The starting design is a 120-residue nanobody that sits against its target, the bacterial UPF0102 protein A2W19_15135, mainly through its CDR3 loop. Every structure and outcome here comes from prediction, not from an assay.

Target sequence: MSNESSKELGESGEKCAAAFLNEKSFDILKRNFRYGRSGEIDIIAKRNNLIVFVEVKNRTSDRFGGALYSISSKKKRNLKLAAKAFLSFHPEYNRPDYTFRFDLISITDNTVEWIEDIVR

Starting design: QVQLQESGGGLVQAGGSLRLSCAASGSIGTINVMGWYRQAPGKQRELVAHSYYSGSTYYADSVKGRFTISRDNAKNTVYLQMNSLKPEDTAVYYCNAKVEDDDNRAYEYWGQGTQVTVSS

Structure prediction before any mutation:
């Protein structure tokens, strides 16, 4: 029960984050892109020439873990690895006219917090 | 699962030509990228050329103008025409395929390699 509830909450949070991005005029390119053992991106989205690689966190009570504070150095490295893999698998987006950014969407109850540019 | 089978390697005089082939078989979805890497003794494996499903190509600077990659999507086969060969092109050449499954998991496959030896 609890393990499936955690998975269902994670999937609901990702659907919520995707809808939020659509409302912000992003087109969703991929969900749950995975490469190797540790590379994973929850949402990849595009608005004009901006492509964002999005980590989604579904939180119930964490008020001290802002997007940057709650993203470990290991997770940042894994996000960069997965983004590089995505571009190697999808060369149509691997062009100099695109701008790439890593964002966090944190969902607490019904509140969406969008933190831009969490990885440099 | 995808298996890659290279052929066409061998010994050739400098200035000569070889054509490598790589056929993909097995449980084949869309192969996003097919291409060639090479590894000379004591060196790191390096990218030689890619052919993307869209028809776009990429070449390493060291082979531009001498090598031509082509792809037959119906046969899941990639070819590397190597002209004006130099002793520096001596290496084991590996076929590579990048595939995404229906769940957006990205896989990379390698062939066994084929030896190319260019004598001066």
């Amino acid at each position: 029960m609890s393990n499936e509830s955690s998975k269902e909450l994670g999937e609901s949070g990702e659907k919520c984050a995707a809808a939020f991005l659509n409302e912000k005029s992003f087109d969703i390119l991929k969900r749950n892109f995975r490469y190797g053992r540790s590379g994973e991106i929850d949402i990849i989205a595009k608005r004009n020439n901006l492509i964002v690689f999005v980590e989604v966190k579904n939180r119930t009570s964490d008020r001290f873990g802002g997007a940057l504070y709650s993203i470990s150095s290991k997770k940042k490295r894994n996000l960069k690895l997965a983004a590089k893999a995505f571009l190697s698998f999808h060369p149509e987006y691997n062009r100099p006219d695109y701008t790439f950014r890593f964002d966090l969407i944190s969902i607490t109850d019904n509140t969406v917090e969008w933190i831009e540019d969490i990885v440099r | 699962q995808v298996q890659l089978q290279e052929s066409g390697g061998g010994l050739v005089q400098a200035g000569g030509s070889l054509r490598l082939s790589c056929a993909a078989s097995g449980s084949i979805g869309t192969i996003n990228v097919m291409g060639w890497y090479r590894q000379a003794p004591g060196k790191q494996r390096e990218l030689v050329a890619h052919s993307y499903y869209s028809g776009s190509t990429y070449y390493a600077d060291s082979v531009k103008g001498r090598f031509t990659i082509s792809r037959d999507n119906a046969k899941n086969t990639v070819y590397l025409q190597m002209n004006s060969l130099k002793p520096e092109d001596t290496a084991v050449y590996y076929c590579n395929a990048k595939v995404e499954d229906d769940d957006n998991r990205a896989y990379e496959y390698w062939g066994q390699g084929t030896q190319v030896t260019v004598s001066s």

Residues are numbered sequentially along each chain, not by an antibody scheme. The site combines two parts of the target: a stretch from K30 to Y35, much of it strand, and a largely helical patch from S88 to P91.

Binder E100 spans both, forming a salt bridge with target K30, packing against F33 and hydrogen bonding to H90. Binder N104 and A106 pair their backbones with that of target R34, and binder E108 hydrogen bonds to target Y35. At the helical patch, binder K98 lies against S88 and F89, binder N32 in CDR1 bonds to the F89 backbone, and binder Y52 in CDR2 rests on P91.

All edits are to the binder, and each trial is built on and compared with the best design so far, the incumbent.

## Trial 1: K98R

The predicted effect of K98R on binding is neutral. The lysine in CDR3 packs against target S88 and F89. Arginine keeps the F89 contact and hydrogen bonds to the S88 backbone, so one long, positive side chain seems able to replace the other. The incumbent keeps K98.

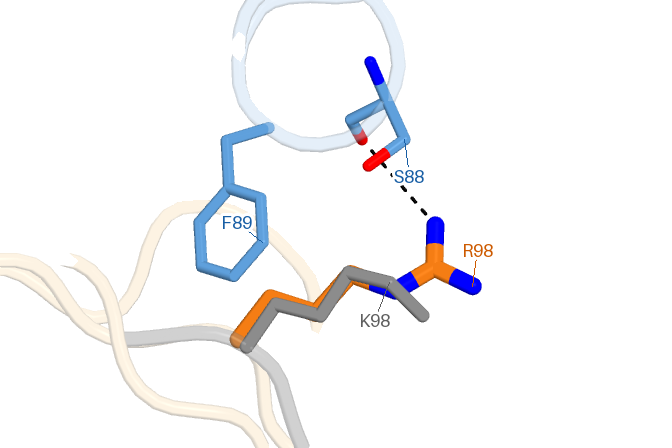
K98R beside target S88 and F89, with the old side chain in gray, the new one in orange and target residues in blue. Dashes in these pictures mark polar contacts in a single prediction; the discussion ignores those that don't recur across predictions.

## Trial 2: E100A

For E100A, the computed verdict is a large loss. Glutamate ties target K30, F33 and H90 together, whereas a methyl group can supply neither its salt bridge nor its hydrogen bond. The variant has no reliable placement on the target, which suggests that this position anchors CDR3. E100 stays.

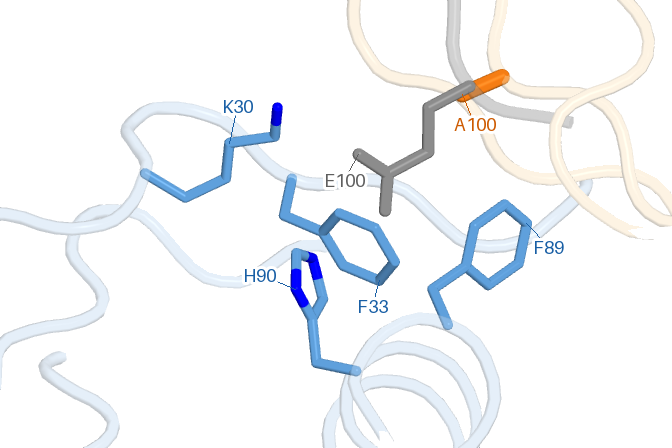
E100A with target K30, F33, F89 and H90.

## Trial 3: N32F

With N32F, the binder is predicted to rank below the incumbent. The asparagine in CDR1 hydrogen bonds to the backbone of target F89, which a phenyl ring cannot do. The missing bond or the added bulk may be responsible, but the modelled complex is too uncertain to tell. The edit is dropped.

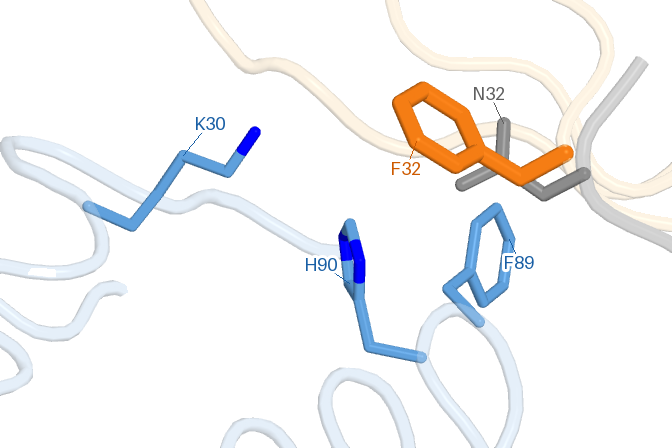
N32F with target K30, F89 and H90.

## Trial 4: N32R, Y52H, E100D and D103S

Together, N32R, Y52H, E100D and D103S are expected to leave the binder holding the target far less tightly. Binder D103 only grazes the target, but the other three residues supply the bond to target F89, the packing on P91 and the links to K30 and H90. Aspartate keeps the charge at position 100 with less reach. No dependable binding mode emerges, so blame cannot be divided, and all four edits are discarded.

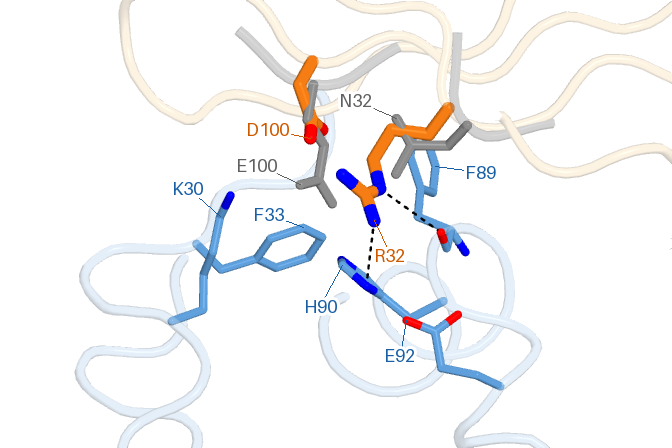
E100D and N32R with target K30, F33, F89, H90 and E92.

## Trial 5: E100V

In the prediction, E100V appears to compromise binding severely. Valine offers more hydrophobic surface than alanine, yet it too leaves the binder without a convincing placement. A short, nonpolar side chain probably cannot replace glutamate's reach toward target K30 and H90. The incumbent stands.

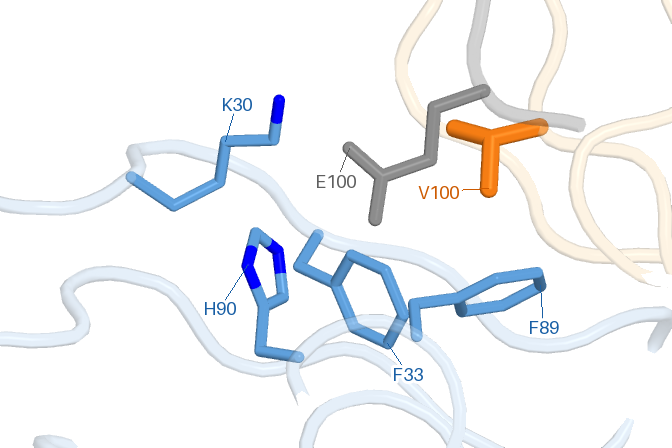
E100V with target K30, F33, F89 and H90.

## Trial 6: V99E

The modelled effect of V99E on binding is neutral. Valine and glutamate alike only brush target F89, so the new charge has little to engage. The bond from binder N32 to the F89 backbone disappears at no evident cost, hinting that its loss alone may not explain N32F. V99 is retained.

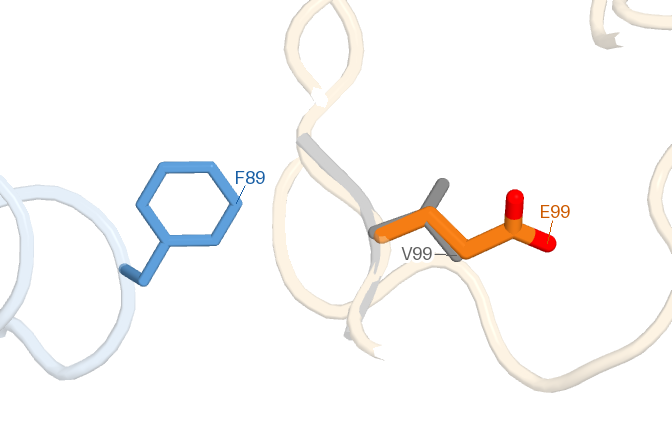
V99E beside target F89.

## Trial 7: Y52E, E100T, D103T and N104Q

For Y52E, E100T, D103T and N104Q, the predicted verdict is a large loss. The set puts a charge where tyrosine covers target P91, removes the salt bridge to K30, and lengthens the asparagine that bonds to the R31 backbone. The new contacts cannot be assigned with confidence. The result fits the other short replacements at position 100, though any of the edits could contribute, and none is kept.

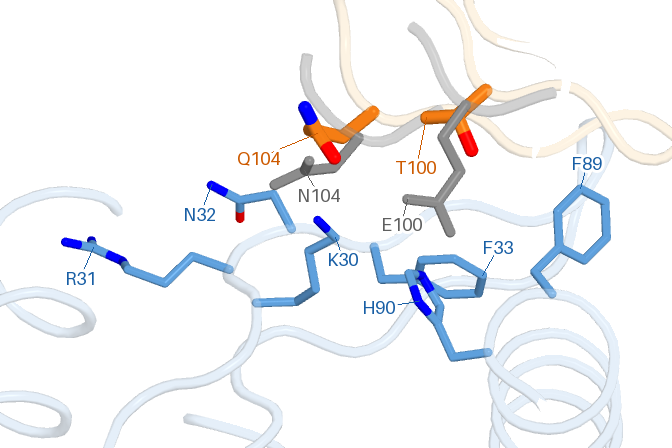
N104Q and E100T with target K30, R31, N32, F33, F89 and H90.

## Trial 8: Y53R

With Y53R, the binder ranks above the incumbent in predicted binding. Neither tyrosine nor arginine at this CDR2 position makes a lasting contact with the target, so the contacts do not explain the gain. An indirect effect on loop shape or overall charge is possible. Y53R is carried forward in the new incumbent.

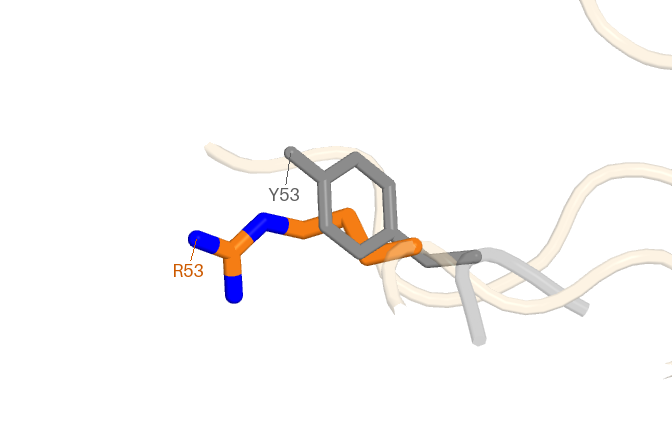
Y53R, with no target residue near enough to be drawn.

## Trial 9: K98L

K98L is predicted to leave the binder holding the target much less tightly. Lysine lies along target S88 and F89, while the leucine variant finds no well-defined position. Since arginine is tolerated, the site probably needs length, a positive or polar tip, or both, and hydrophobic bulk alone does not serve. K98 stays.

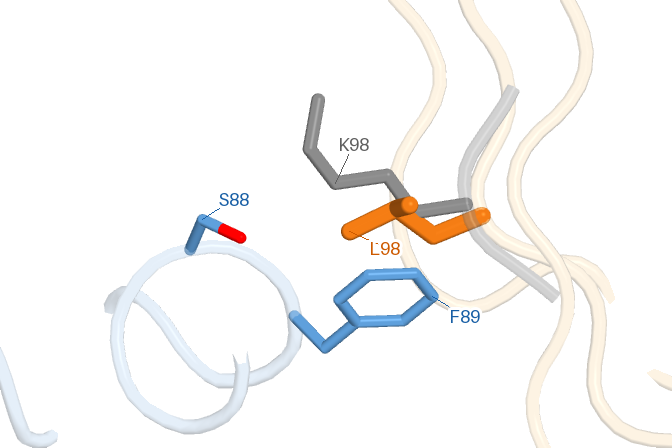
K98L with target S88 and F89, the variant laid onto the earlier design's pose.

## Trial 10: V33M

By computation, V33M appears to be neutral. Valine in CDR1 touches target P91, whereas methionine makes no consistent contact. Binder K98 trades packing against target S88 for a hydrogen bond to it, and binder D103 and E108 lose their bonds to target R34 and Y35, respectively. These changes either offset one another or matter little. The incumbent keeps V33.

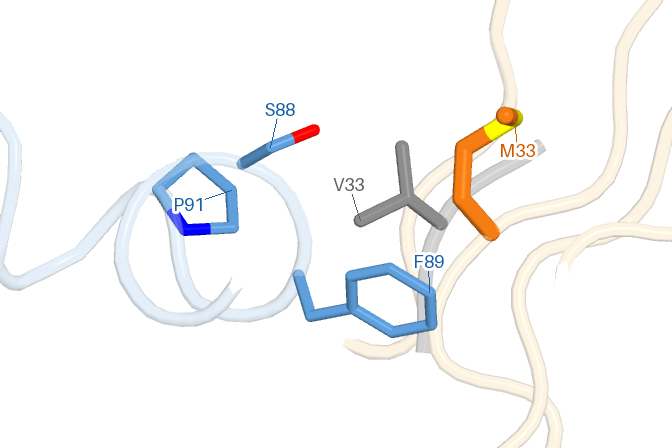
V33M with target S88, F89 and P91.

## Trial 11: A106P

The predicted effect of A106P on binding is detrimental. Alanine nestles among target F33, Y35 and F89 and pairs its backbone with R34. Proline still meets both phenylalanines but loses Y35 and the backbone bond. It has no amide hydrogen and restricts the backbone, which plausibly makes it a poor partner for a strand edge. Contacts also shift around the helical patch, with some gained and others lost. The edit is rejected.

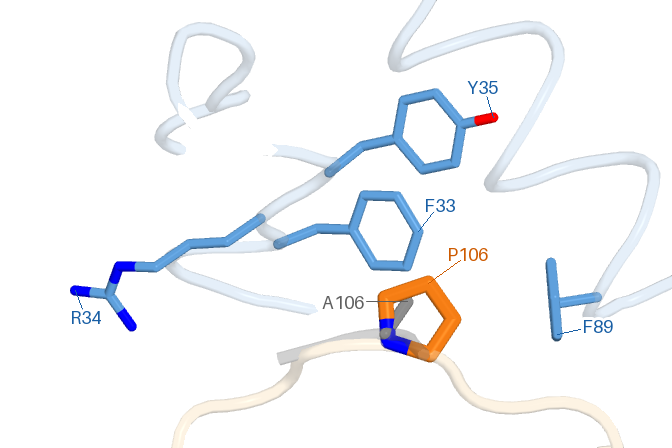
A106P with target F33, R34, Y35 and F89.

## Trial 12: E100Y

For E100Y, the computed verdict is a loss. Tyrosine gives up the salt bridge but keeps a hydrogen bond to target H90 and packs against K30, F33, F89 and H90, which may be why it costs less than alanine or valine. Binder Y107 gains a contact with target G36, while binder N104 loses its hold on target K30, R31 and R34. The ring seems to fit at the expense of the nearby loop, and E100 stays.

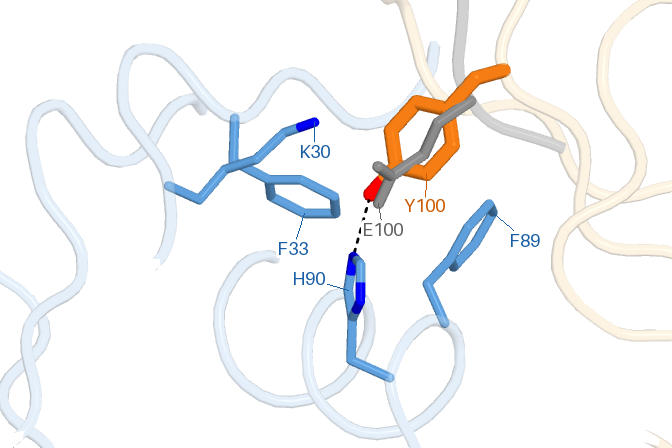
E100Y with target K30, F33, F89 and H90.

## Trial 13: Y52L

With Y52L, the binder is expected to rank above the incumbent. Tyrosine rests on target P91 alone, while leucine meets both P91 and E92. Binder H50 also reaches P91, binder N32 bonds to target H90, and binder E100 packs against target F33, although binder E108 lets go of target Y35. The smaller aliphatic side chain may let the helical patch settle more snugly. Y52L joins Y53R in the incumbent.

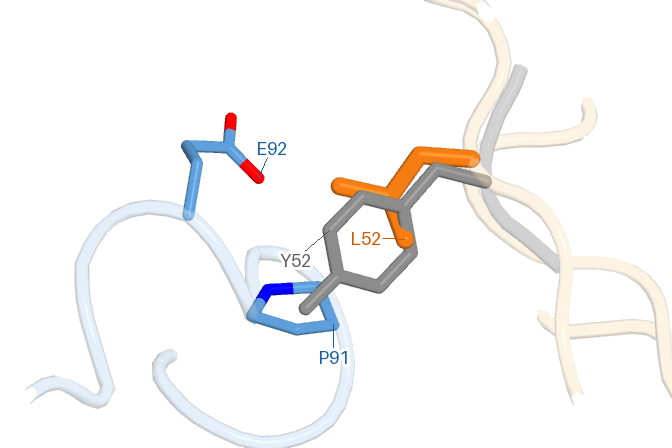
Y52L with target P91 and E92.

## Trial 14: E100Y

Made on the new incumbent, E100Y is predicted to leave binding about as tight as before. Tyrosine again exchanges the salt bridge for broader packing and keeps the bond to target H90. This time binder N104 hydrogen bonds to target K30 instead of packing on it, and binder R105 and A106 engage target G36. The binder's N32 bond to H90 and L52 contact with E92 are lost. The cost of an edit evidently can depend on its surroundings, but a tie leaves E100 in place.

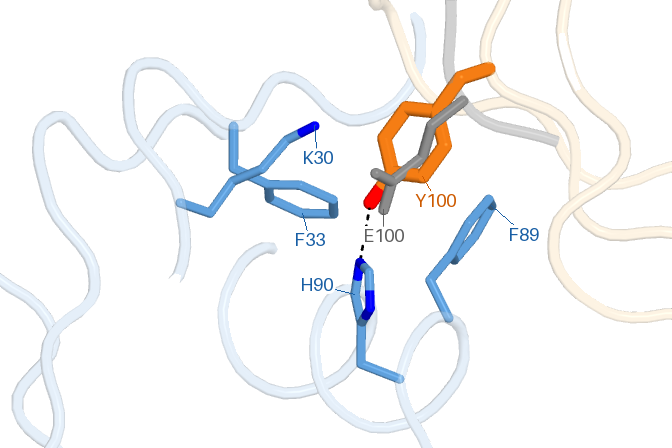
E100Y beside target K30, F33, F89 and H90.

## Trial 15: D103Y, N104D, R105E and Y107R

As modelled, D103Y, N104D, R105E and Y107R together appear to compromise binding. Binder position 103 keeps its backbone bond to target R34, and position 107 still only skims F89. R105E removes a positive charge from beside target R34, which should help in principle. However, aspartate at 104 loses the asparagine's contact with target K30 and its bonds to R31 and R34. That is a plausible cause, though not an isolated one, and the set is dropped.

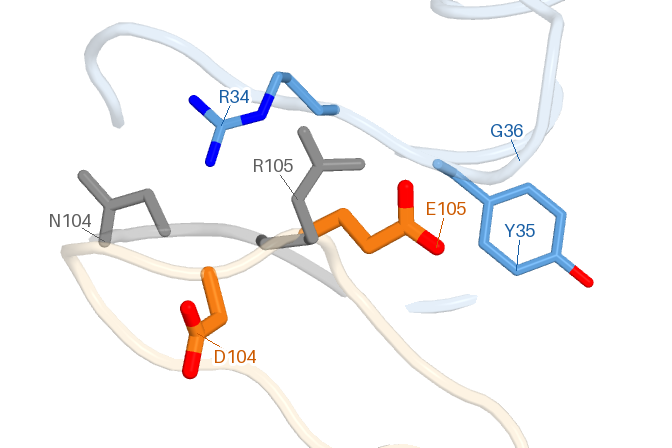
N104D and R105E with target R34, Y35 and G36, the old binder laid onto the new pose.

## Trial 16: R105T

The computed effect of R105T on binding is neutral. Threonine packs against target R34 as arginine does, without bringing two positive charges together. The lack of a gain suggests that this apparent repulsion costs little. The incumbent keeps R105.

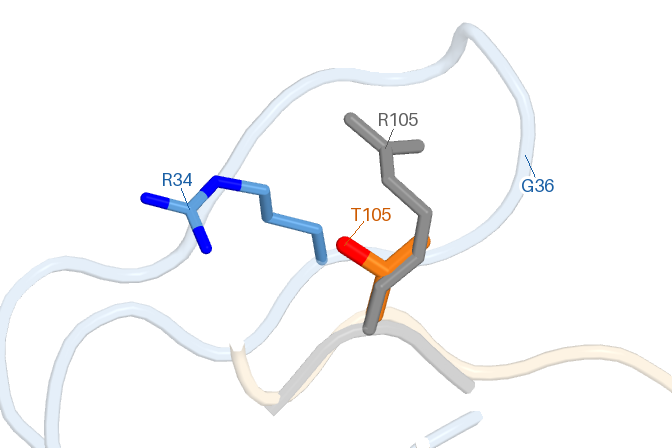
R105T with target R34 and G36.

## Trial 17: Y58N, E100Y, D102P and Y107W

For Y58N, E100Y, D102P and Y107W, the predicted verdict is a gain. Where binder Y107 hardly reaches target F89, the larger tryptophan lies against G36 and R37, extending the interface onto a target loop. Binder Y100 again replaces the salt bridge with packing on target K30, F33, F89 and H90, and bonds to H90. Binder positions 58 and 102 make no stable contact before or after, though proline may stiffen CDR3.

Binder A106 adds a backbone bond to target G36, and binder N104 gains a bond to K30 while losing its packing there and its bond to R31. Binder L52 loses target E92. Because E100Y alone is neutral on this incumbent, the other edits probably contribute, but none can be singled out. All four are carried forward.

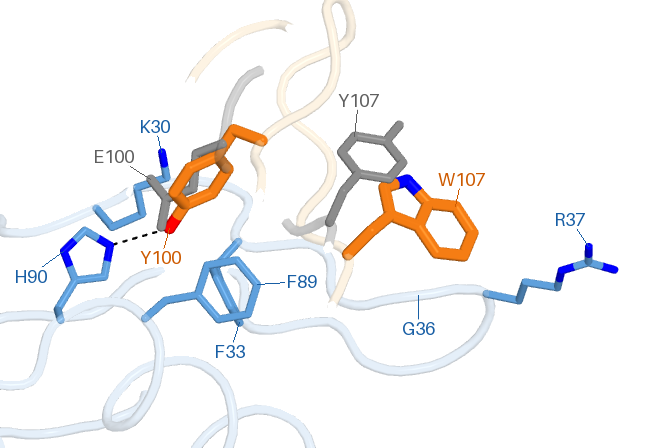
E100Y and Y107W with target K30, F33, G36, R37, F89 and H90.

## Trial 18: V33S, L52I, N104D and R105E

V33S, L52I, N104D and R105E are expected to leave the binder attached far less tightly. Serine loses valine's packing on target F89 and P91, while isoleucine keeps the P91 contact. Aspartate forms a salt bridge with target K30, and glutamate stays against R34 but lacks arginine's bond to the G36 backbone. Binder Y100 also stops packing on target H90. Better charge matching seemingly fails to repay these losses, although the edits are not separated. The set is discarded.

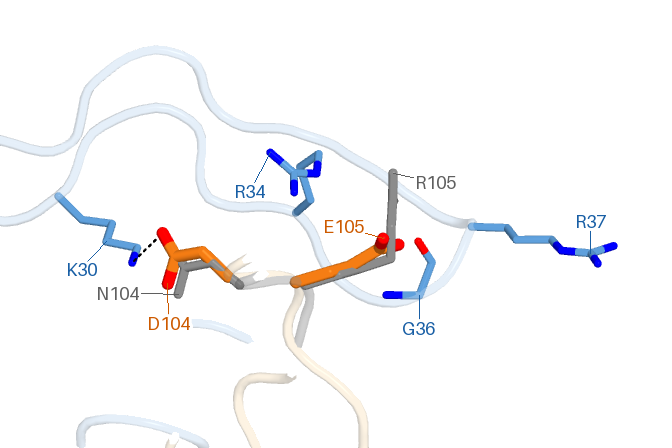
R105E and N104D with target K30, R34, G36 and R37.

## The final design and what the target wants

The best design is that of trial 17, which carries Y52L, Y53R, Y58N, E100Y, D102P and Y107W. It ranks far above the start in predicted binding, and its interface is modelled with confidence.

Final design: QVQLQESGGGLVQAGGSLRLSCAASGSIGTINVMGWYRQAPGKQRELVAHSLRSGSTNYADSVKGRFTISRDNAKNTVYLQMNSLKPEDTAVYYCNAKVYDPDNRAWEYWGQGTQVTVSS

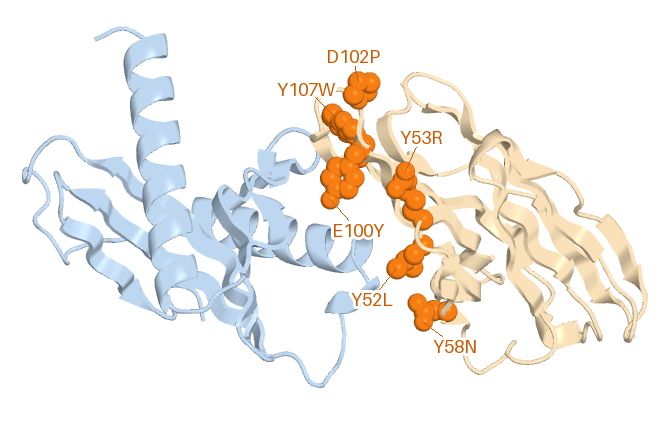
The whole final complex, with the target in pale blue, the binder in pale orange and the side chains that differ from the start as orange spheres.

The predictions favor a binder whose CDR3 joins the target's strand to its helical patch. Binder position 100 needs a long side chain that reaches target K30 and hydrogen bonds to H90: glutamate, or tyrosine in suitable surroundings. Position 98 suits lysine or arginine against target S88 and F89. Alanine at 106 allows backbone pairing with target R34 and G36, and asparagine at 104 offers K30 a polar partner.

Around target P91, the predictions prefer leucine to tyrosine at binder position 52, with binder N32, V33 and H50 completing the contact with that patch. Tryptophan at 107 covers target G36 and R37, though it is tested only in combination, and arginine at 53 helps for reasons the contacts do not reveal.

The predictions argue against short side chains at 100, leucine at 98, phenylalanine at 32 and proline at 106. Both sets containing N104D and R105E also fare worse, so acidic residues facing target K30 and R34 appear to be no substitute for packing and backbone hydrogen bonds.